# Mutating a Minibinder Against an Actinomycete TetR Regulator

Our target was a TetR family transcriptional regulator from Actinomycetes: MRETSEDAPAASRAPDRARYSNGERRREQIIEAAVEIFAEQGYTATSLRAIAERAGTSHVSLKHHFGTKEAIFQRVLEHRFALDRVARQQSIPGAGILEIAGMMMRRNMESPELLQLDATLTAEAIAPEHPAHDYILRTQEDFVAEVAPTLAHEQKAGRIRAELDPTVVARQLNGLIQGIQVQWLYNRKLDMELHVRTFLELLRP

Our starting minibinder was: SEEEKEHKKVYEKFLKDFKELLKEEPPSPYQAKDYYLIFKSNIEFYGRVQNVDPDLTKKYKKKLKKIYKDYLKKQ

Predicted structure:
């Protein structure tokens, strides 16, 4: 494999096309850097200059592409919303609650910066005026709305104790997952799947 | 076997859905990476849950990766 050198001739070198392509790459670098910085410091403490430094670009270039910190943050949230939507639209044949929870844990470990972003924003966005407040609230309520019917089905099938309130258990599970994910961010050796699986096994009759 | 035919059908659906996602709302390379990881996880997870032949699962993970790499080349 050969590394492409700066001296390699290119068939298409039109200035407008080069600027457009570089601008697209720059915008992506800024969004990636913003995810990292927002995950580390939250929205409120982050400055445009900090994002520009992380992205390896100038403050002027960043303002040209996005204008404001809020515009960058909205793009970060739009990406997170799109990921959640795509994940929800999938059906996995034969998966019960243990399997779904395990898949979610394994997927989250592959994207630690997104998990850290979620954890940081969950704490920061308690204030109703925070731009992620509705996103965080919606994420939590969507989890409960999706999981509670699955638990109720398992109860009717005799795989989970009938006396449990499936909405209450779904909320407890969400709290456990959020809590164990924060612990995992401090200690990446923790087996998040084990902890969630063990909790779900306590629900058997 | 009929069970193996069903497993292939599920994996083919995952590949189809990923292709449609890349076409319908063409993601940036950054977004496409995250979408690829979701579908990779789905294939791995289904393979575990249904105890699918590991070679079949590996085959379809390679097919998924090729679709993803081909998409990146177009960008």
């Amino acid at each position: 494999m050969r590394e492409t050198s700066e001296d390699a001739p290119a068939a298409s070198r039109a200035p407008d096309r080069a600027r457009y392509s570089n601008g697209e790459r720059r915008r992506e670098q800024i969004i990636e850097a913003a995810v990292e910085i927002f995950a580390e410091q939250g929205y409120t403490a982050t400055s445009l200059r900090a994002i520009a430094e992380r992205a390896g670009t100038s403050h002027v270039s960043l303002k040209h592409h996005f204008g404001t910190k809020e515009a960058i943050f909205q793009r970060v949230l739009e990406h997170r919303f799109a990921l959640d939507r795509v994940a929800r639209q999938q059906s996995i044949p034969g998966a019960g609650i243990l399997e779904i929870a395990g898949m979610m844990m394994r997927r989250n470990m592959e994207s630690p910066e997104l998990l850290q972003l979620d954890a940081t924003l969950t704490a920061e966005a308690i204030a109703p005026e925070h731009p992620a407040h509705d996103y965080i609230l919606r994420t939590q309520e969507d989890f409960v709305a999706e999981v509670a019917p699955t638990l109720a089905h398992e109860q009717k099938a005799g795989r989970i104790r009938a006396e449990l309130d499936p909405t209450v258990v779904a909320r407890q599970l969400n709290g456990l997952i959020q809590g164990i994910q924060v612990q995992w961010l401090y200690n990446r050796k923790l087996d998040m799947e084990l902890h969630v699986r063990t909790f779900l096994e306590l629900l058997r009759p | 076997s009929e069970e193996e035919k069903e497993h292939k059908k599920v994996y083919e659906k995952f590949l189809k859905d990923f292709k449609e996602l890349l076409k319908e709302e063409p993601p940036s390379p950054y977004q496409a990476k995250d979408y690829y990881l979701i579908f990779k996880s789905n294939i791995e997870f289904y393979g575990r849950v249904q105890n699918v032949d590991p070679d079949l699962t590996k085959k379809y993970k390679k097919k998924l990766k090729k679709i993803y790499k081909d998409y990146l080349k177009k960008q």

Every effect reported here rests on a computed assessment of a predicted structure, not on measurement.

## 1. K40R

We begin in the binder's second helix, where K40R was predicted to be neutral. Lysine had no steady partner, whereas arginine formed a salt bridge with target E110. That pairing brought no clear advantage, so the starting design remained the parent sequence.

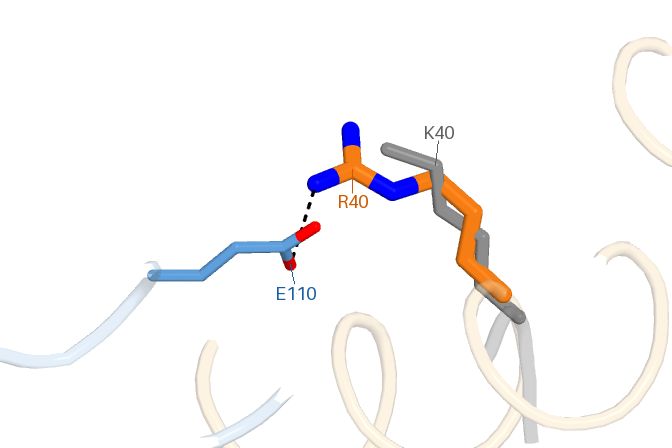
K40R beside target E110, with the old side chain gray, the new one orange and target residues blue. In every panel, a dashed line is a polar contact in that particular model; the text counts only contacts that most of the models share.

## 2. H7Q

H7Q, in the first helix, also came out neutral in the prediction and was not kept. Neither side chain made lasting contact with the target.

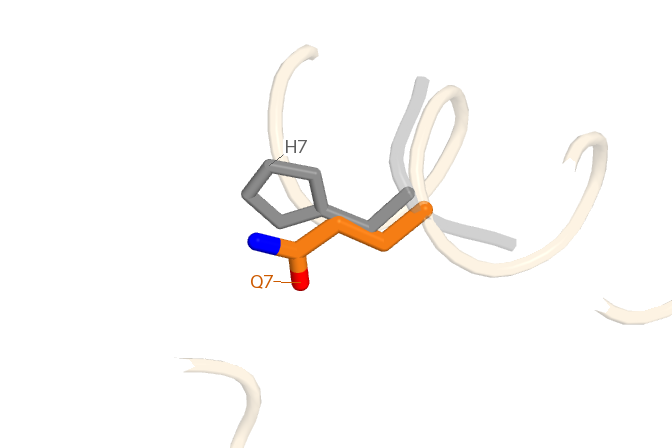
H7Q, with no target residue near enough to draw.

## 3. D34T, I38W, R48Y

Together, these second-helix mutations were predicted to be strongly deleterious and were dropped. D34 had hydrogen-bonded to target H79, I38 had nestled against target V86, A87 and R107, and R48 had lain by target R106. The variant could not be placed reliably. Tryptophan may have been too bulky, but we cannot separate the three effects.

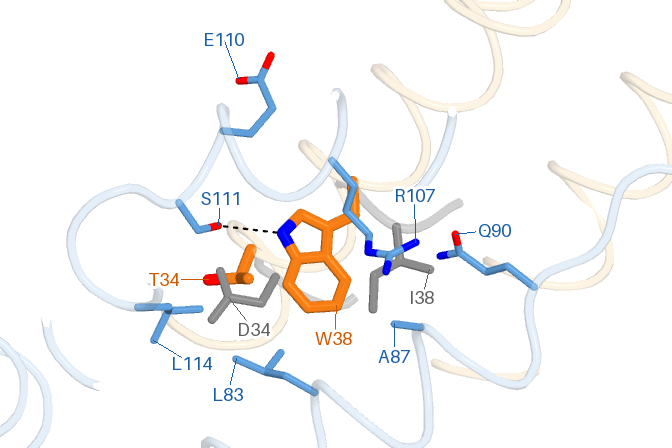
I38W and D34T amid target L83, A87, Q90 and R107.

## 4. L21V, L37I, R48I

This trio was predicted to be beneficial and became the parent sequence. In the first helix, V21 preserved the contact with target V86. In the second, I37 settled against target E110, which leucine had only grazed, and I48 removed a positive charge beside target R106. Binder K40 also paired with target E110. Relieving repulsion plausibly helped, though no mutation was tested alone.

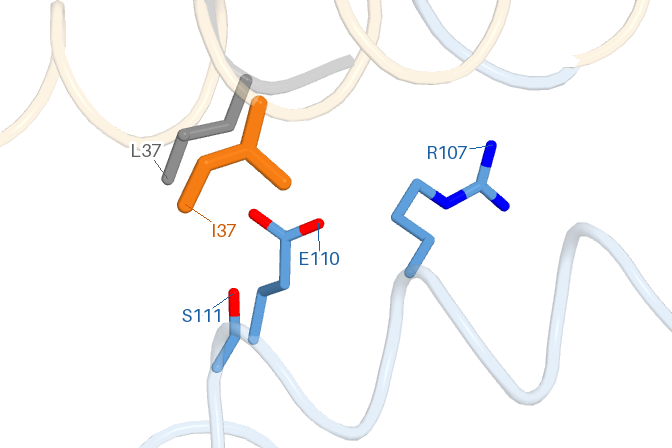
L37I beside target R107, E110 and S111.

## 5. F14H, P26Y, I37R

The prediction for this set was strongly deleterious, and it was discarded. F14H gave up first-helix packing on target I92. Y26, in the loop, added a hydrogen bond to target R19, while R37 bonded to target S111 and E113. Those polar gains apparently could not offset the losses, which included binder K40's salt bridge.

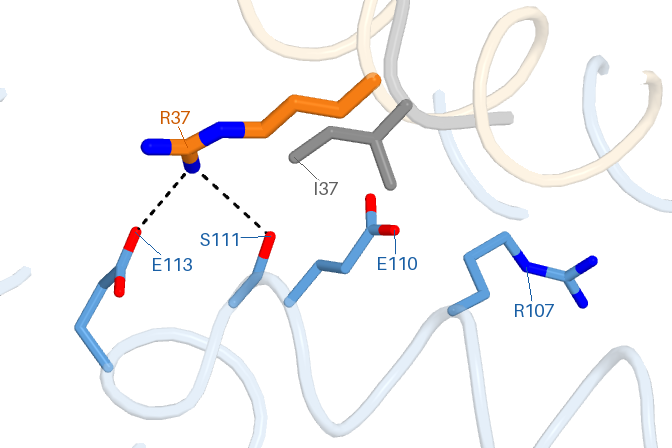
I37R with target R107, E110, S111 and E113.

## 6. F14Y, F39Y, K40Y

Three tyrosines at once were predicted to be strongly deleterious, leaving the parent sequence unchanged. F14 had touched target I92, F39 target V86 and Q90, and K40 target E110. Adding hydroxyls at greasy contacts or removing the charge could have hurt, but without a dependable model of the complex, that is conjecture.

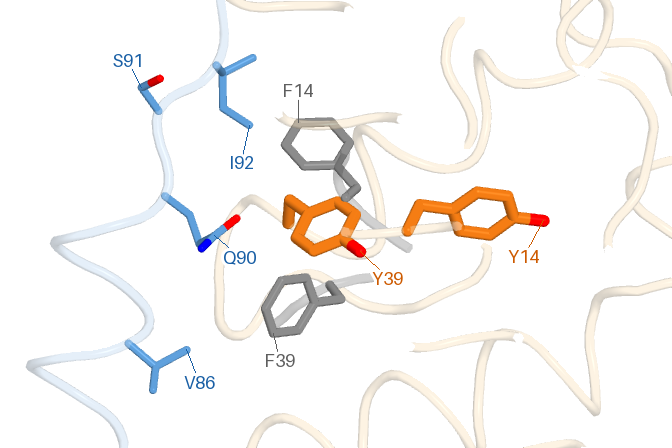
F14Y and F39Y laid onto the earlier design's pose, near target V86, Q90, S91 and I92.

## 7. Y30K

Near the start of the second helix, Y30K was predicted to be beneficial, and we carried it forward. Tyrosine had simply rested against target E32. Lysine kept that contact, added a backbone hydrogen bond to it, and formed salt bridges with target E36 and E113. A flexible positive side chain seemed to suit this acidic patch.

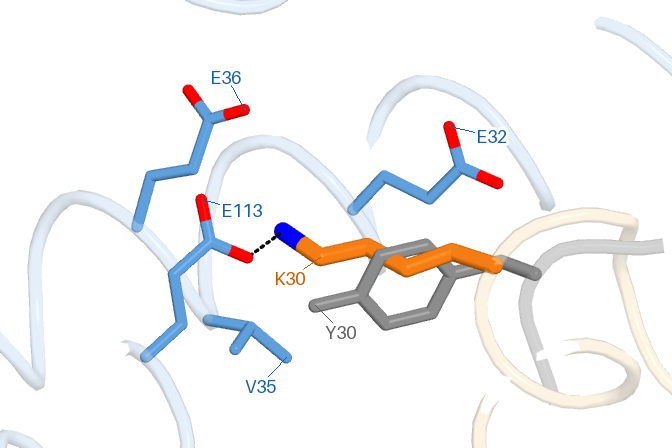
Y30K among target E32, V35, E36 and E113.

## 8. I37G

A strongly deleterious effect was predicted for I37G, which was rejected. Packing on target E110 vanished, the binder shifted, and its K30 lost bonds to target E32 and E36. Glycine leaves a gap and favors helices poorly, and either could have unsettled the interface.

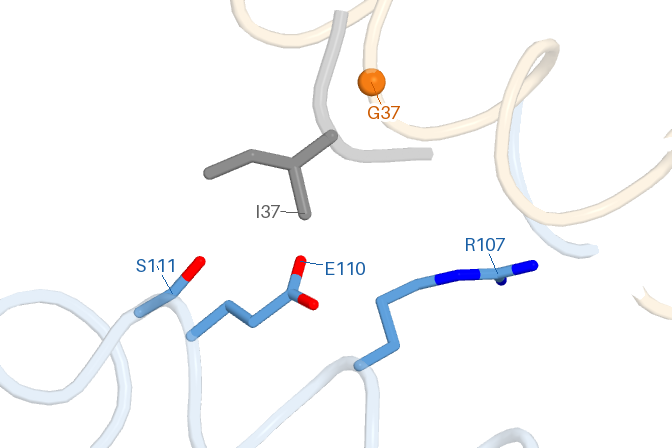
I37G near target R107, E110 and S111.

## 9. P26K

The loop mutation P26K was predicted to be beneficial and joined the parent sequence. Neither proline nor lysine steadily touched the target here, so direct contacts do not explain it. Perhaps the loop relaxed: neighboring binder E25 gained a salt bridge with target R85, although binder S28 and K30 lost hydrogen bonds to target E32.

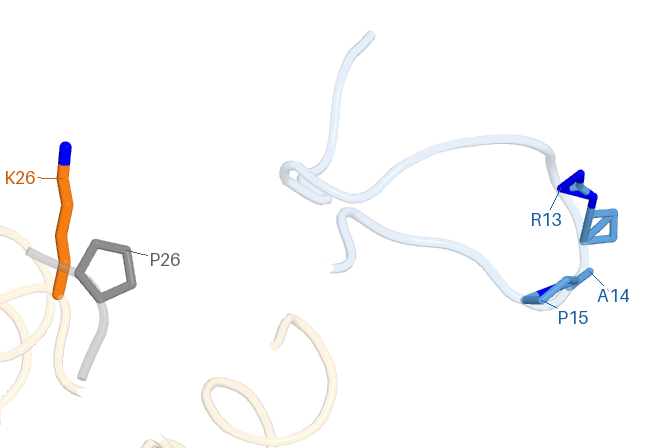
P26K with target R13, A14 and P15.

## 10. D34E

D34E added just one methylene, yet it was predicted to be strongly deleterious and was not retained. Aspartate had hydrogen-bonded to target H79. Glutamate still touched target L83, but bonded to target S111 instead and reached L114. The shorter side chain's hold on the histidine probably mattered more than those additions.

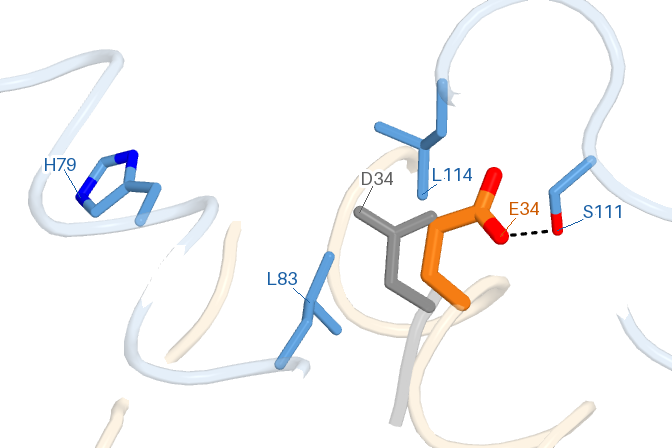
D34E among target H79, L83, S111 and L114.

## 11. N42T

Midway along the second helix, N42T was predicted to be beneficial, giving us a new parent sequence. Asparagine had leaned on target I92; threonine met target Q90 and hydrogen-bonded to target R107. Binder I38 also gained packing on target V86 and R107, plus a backbone hydrogen bond to the latter. The compact side chain may have let the helix seat more snugly.

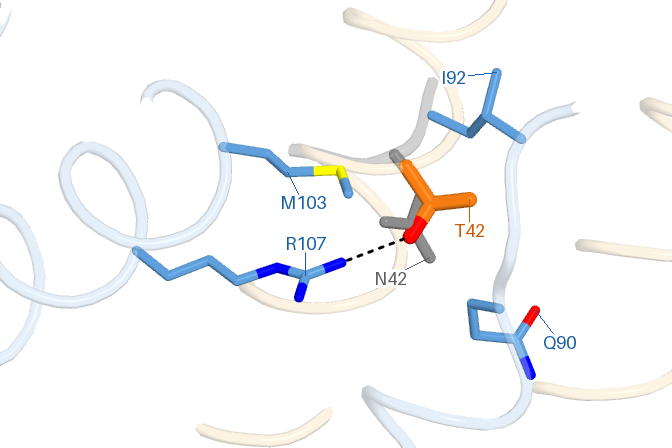
N42T with target Q90, I92, M103 and R107.

## 12. I37R, E44I, K73R

This combination was set aside, with a strongly deleterious prediction. R37 again reached target S111 and E113, but isoleucine's packing on target R107 disappeared, as did hydrogen bonds to that arginine from binder I38 and T42. E44I removed a salt bridge with target R106, while position 73, in the third helix, stayed off the interface. Arginine at 37 looks suspect, though it was never tested alone.

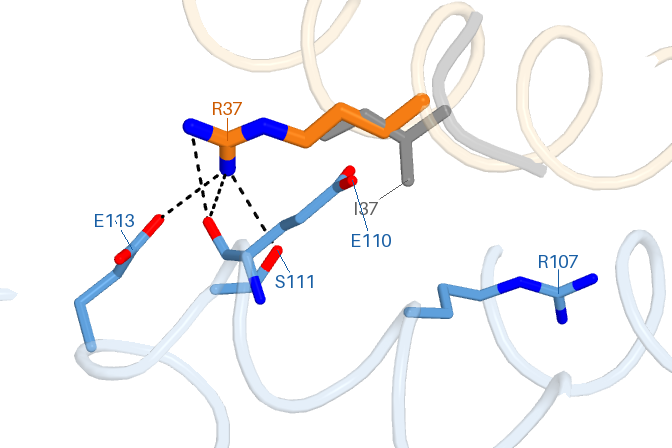
I37R beside target R107, E110, S111 and E113.

## 13. E25D, F45L, Y46K

These three were also predicted to be strongly deleterious and went no further. At the first helix's end, the shorter D25 lost the salt bridge to target R85. In the second helix, L45 traded target G102 and R106 for I92, and K46 put a charge where tyrosine had covered that hydrophobic I92. Binder I38 lost packing too, so the blame cannot be assigned.

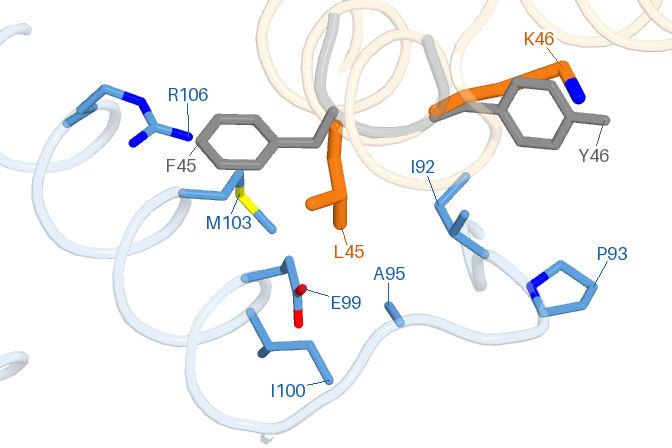
F45L and Y46K near target I92, E99, M103 and R106.

## 14. Q31L

Q31L, early in the second helix, was predicted to be deleterious, so glutamine stayed. Leucine still touched target H79 and added E32, but farther along, binder I38 and T42 lost their hydrogen bonds to target R107. An amide probably suited these polar neighbors better than a hydrocarbon.

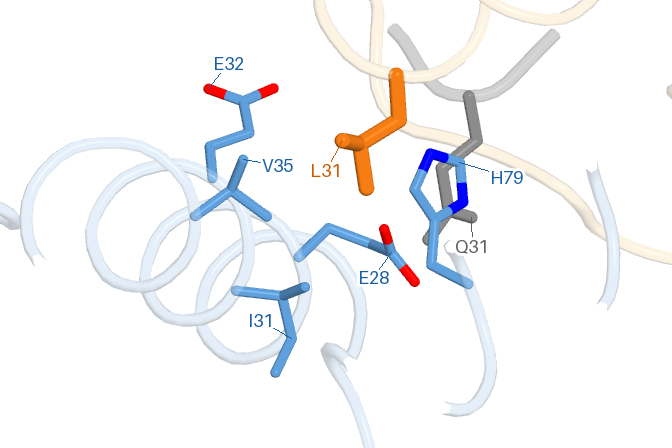
Q31L with target E28, I31, E32, V35 and H79.

## 15. F45V

The prediction for F45V was neutral, and the parent sequence stood. Phenylalanine had spanned target E99, G102, M103 and R106, whereas valine touched target I92 and M103. Binder S41 and T42 picked up packing nearby, perhaps compensating for the missing ring.

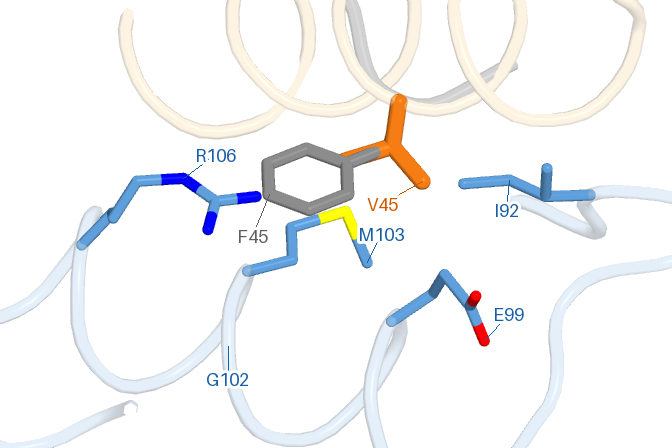
F45V among target I92, E99, G102, M103 and R106.

## 16. S41M

One helical turn earlier, S41M was likewise predicted to be neutral and was not adopted. Methionine lay against target R107 without serine's hydrogen bond, and binder I38 and T42 lost theirs as well. Those bonds therefore seemed dispensable in this setting.

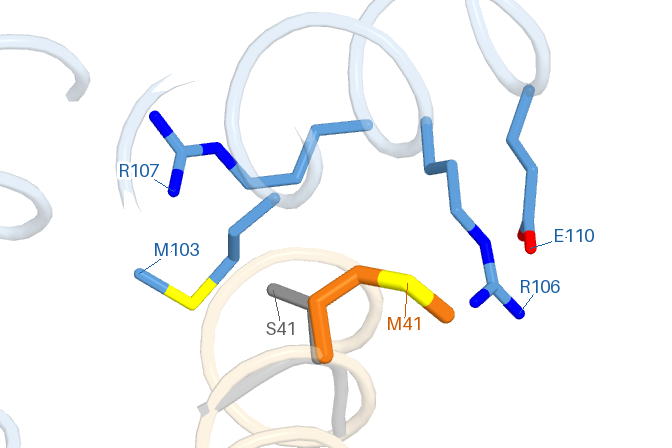
S41M near target M103, R106, R107 and E110.

## 17. K30W

Returning to position 30, K30W was predicted to be deleterious, and lysine remained. By now lysine's only steady contact was target E32, while tryptophan also covered target I31, V35 and H79. As with the original tyrosine, a ring apparently served this acidic neighborhood less well than a positive charge.

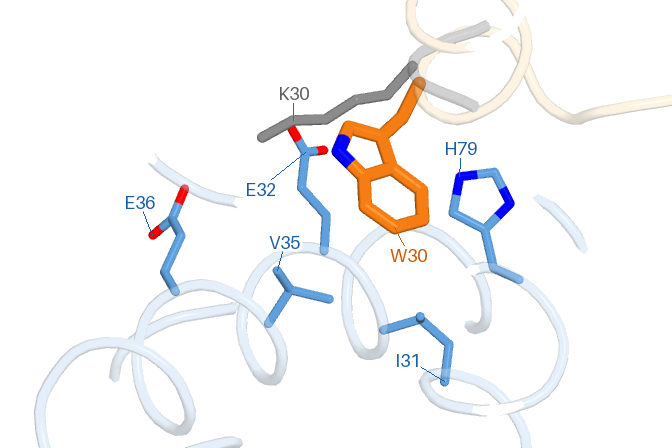
K30W against target I31, E32, V35, E36 and H79.

## 18. T42Y

T42Y drew a deleterious prediction and was not kept. Tyrosine gave up threonine's bond to target R107, bonded to the backbone of target A87, and spread across target Q90, S91, I92 and M103. Meanwhile, binder I38 lost contact with target V86, suggesting that the bulk displaced its neighbors.

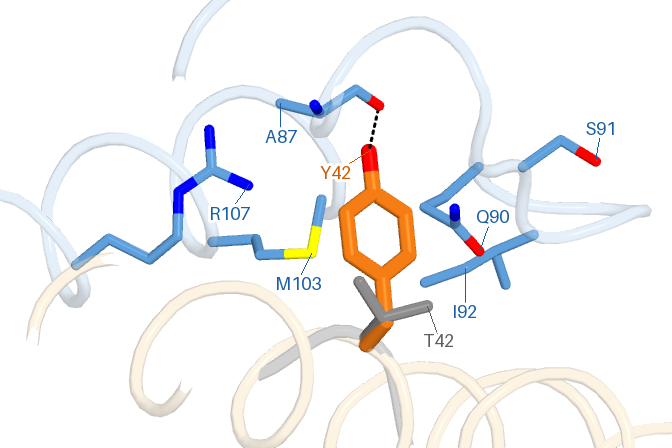
T42Y among target A87, Q90, S91, I92, M103 and R107.

## What this target wants

The best design emerged in round 11, combining L21V, P26K, Y30K, L37I, N42T and R48I. It was predicted to be far better than the start, with a confidently modelled interface.

Its sequence was: SEEEKEHKKVYEKFLKDFKEVLKEEKPSPKQAKDYYIIFKSTIEFYGIVQNVDPDLTKKYKKKLKKIYKDYLKKQ

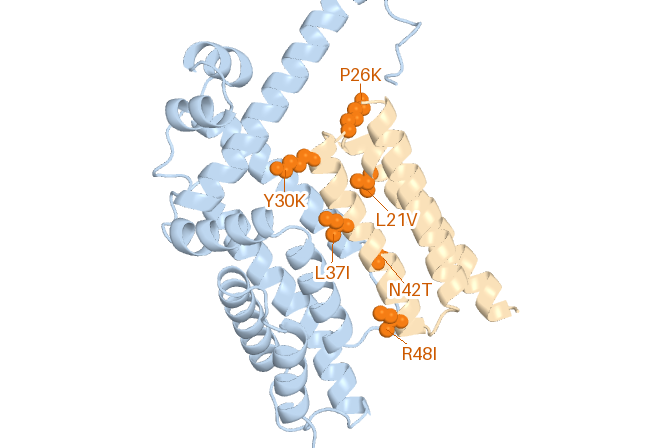
The final complex, with the target pale blue, the binder pale orange and side chains changed from the start as orange spheres.

So, what should we take away? The binder's second helix carried most of the interface. The predictions favored a short acid at binder position 34 for target H79, glutamine at 31, lysine at 30 by the acidic patch, and compact threonine at 42 beside target Q90 and R107. Isoleucine at 37 packed on target R107 and E110, and lysine in loop position 26 helped, apparently indirectly.

Binder Y35, I38 and F39 covered the hydrophobic surface around target L83 and V86, and Y46 and V49 covered target I92. Binder E25, K40 and E44 complemented target R85, E110 and R106. These were modelled contacts whose individual worth remained uncertain. Positions 41 and 45 tolerated a change in size.

The predictions argued against glutamate at 34, glycine at 37, leucine at 31 and aromatic rings at 30 or 42, and more tentatively against arginine at 37 or 48. Above all, they favored side chains of fitting length and charge over those that merely touched more of the target.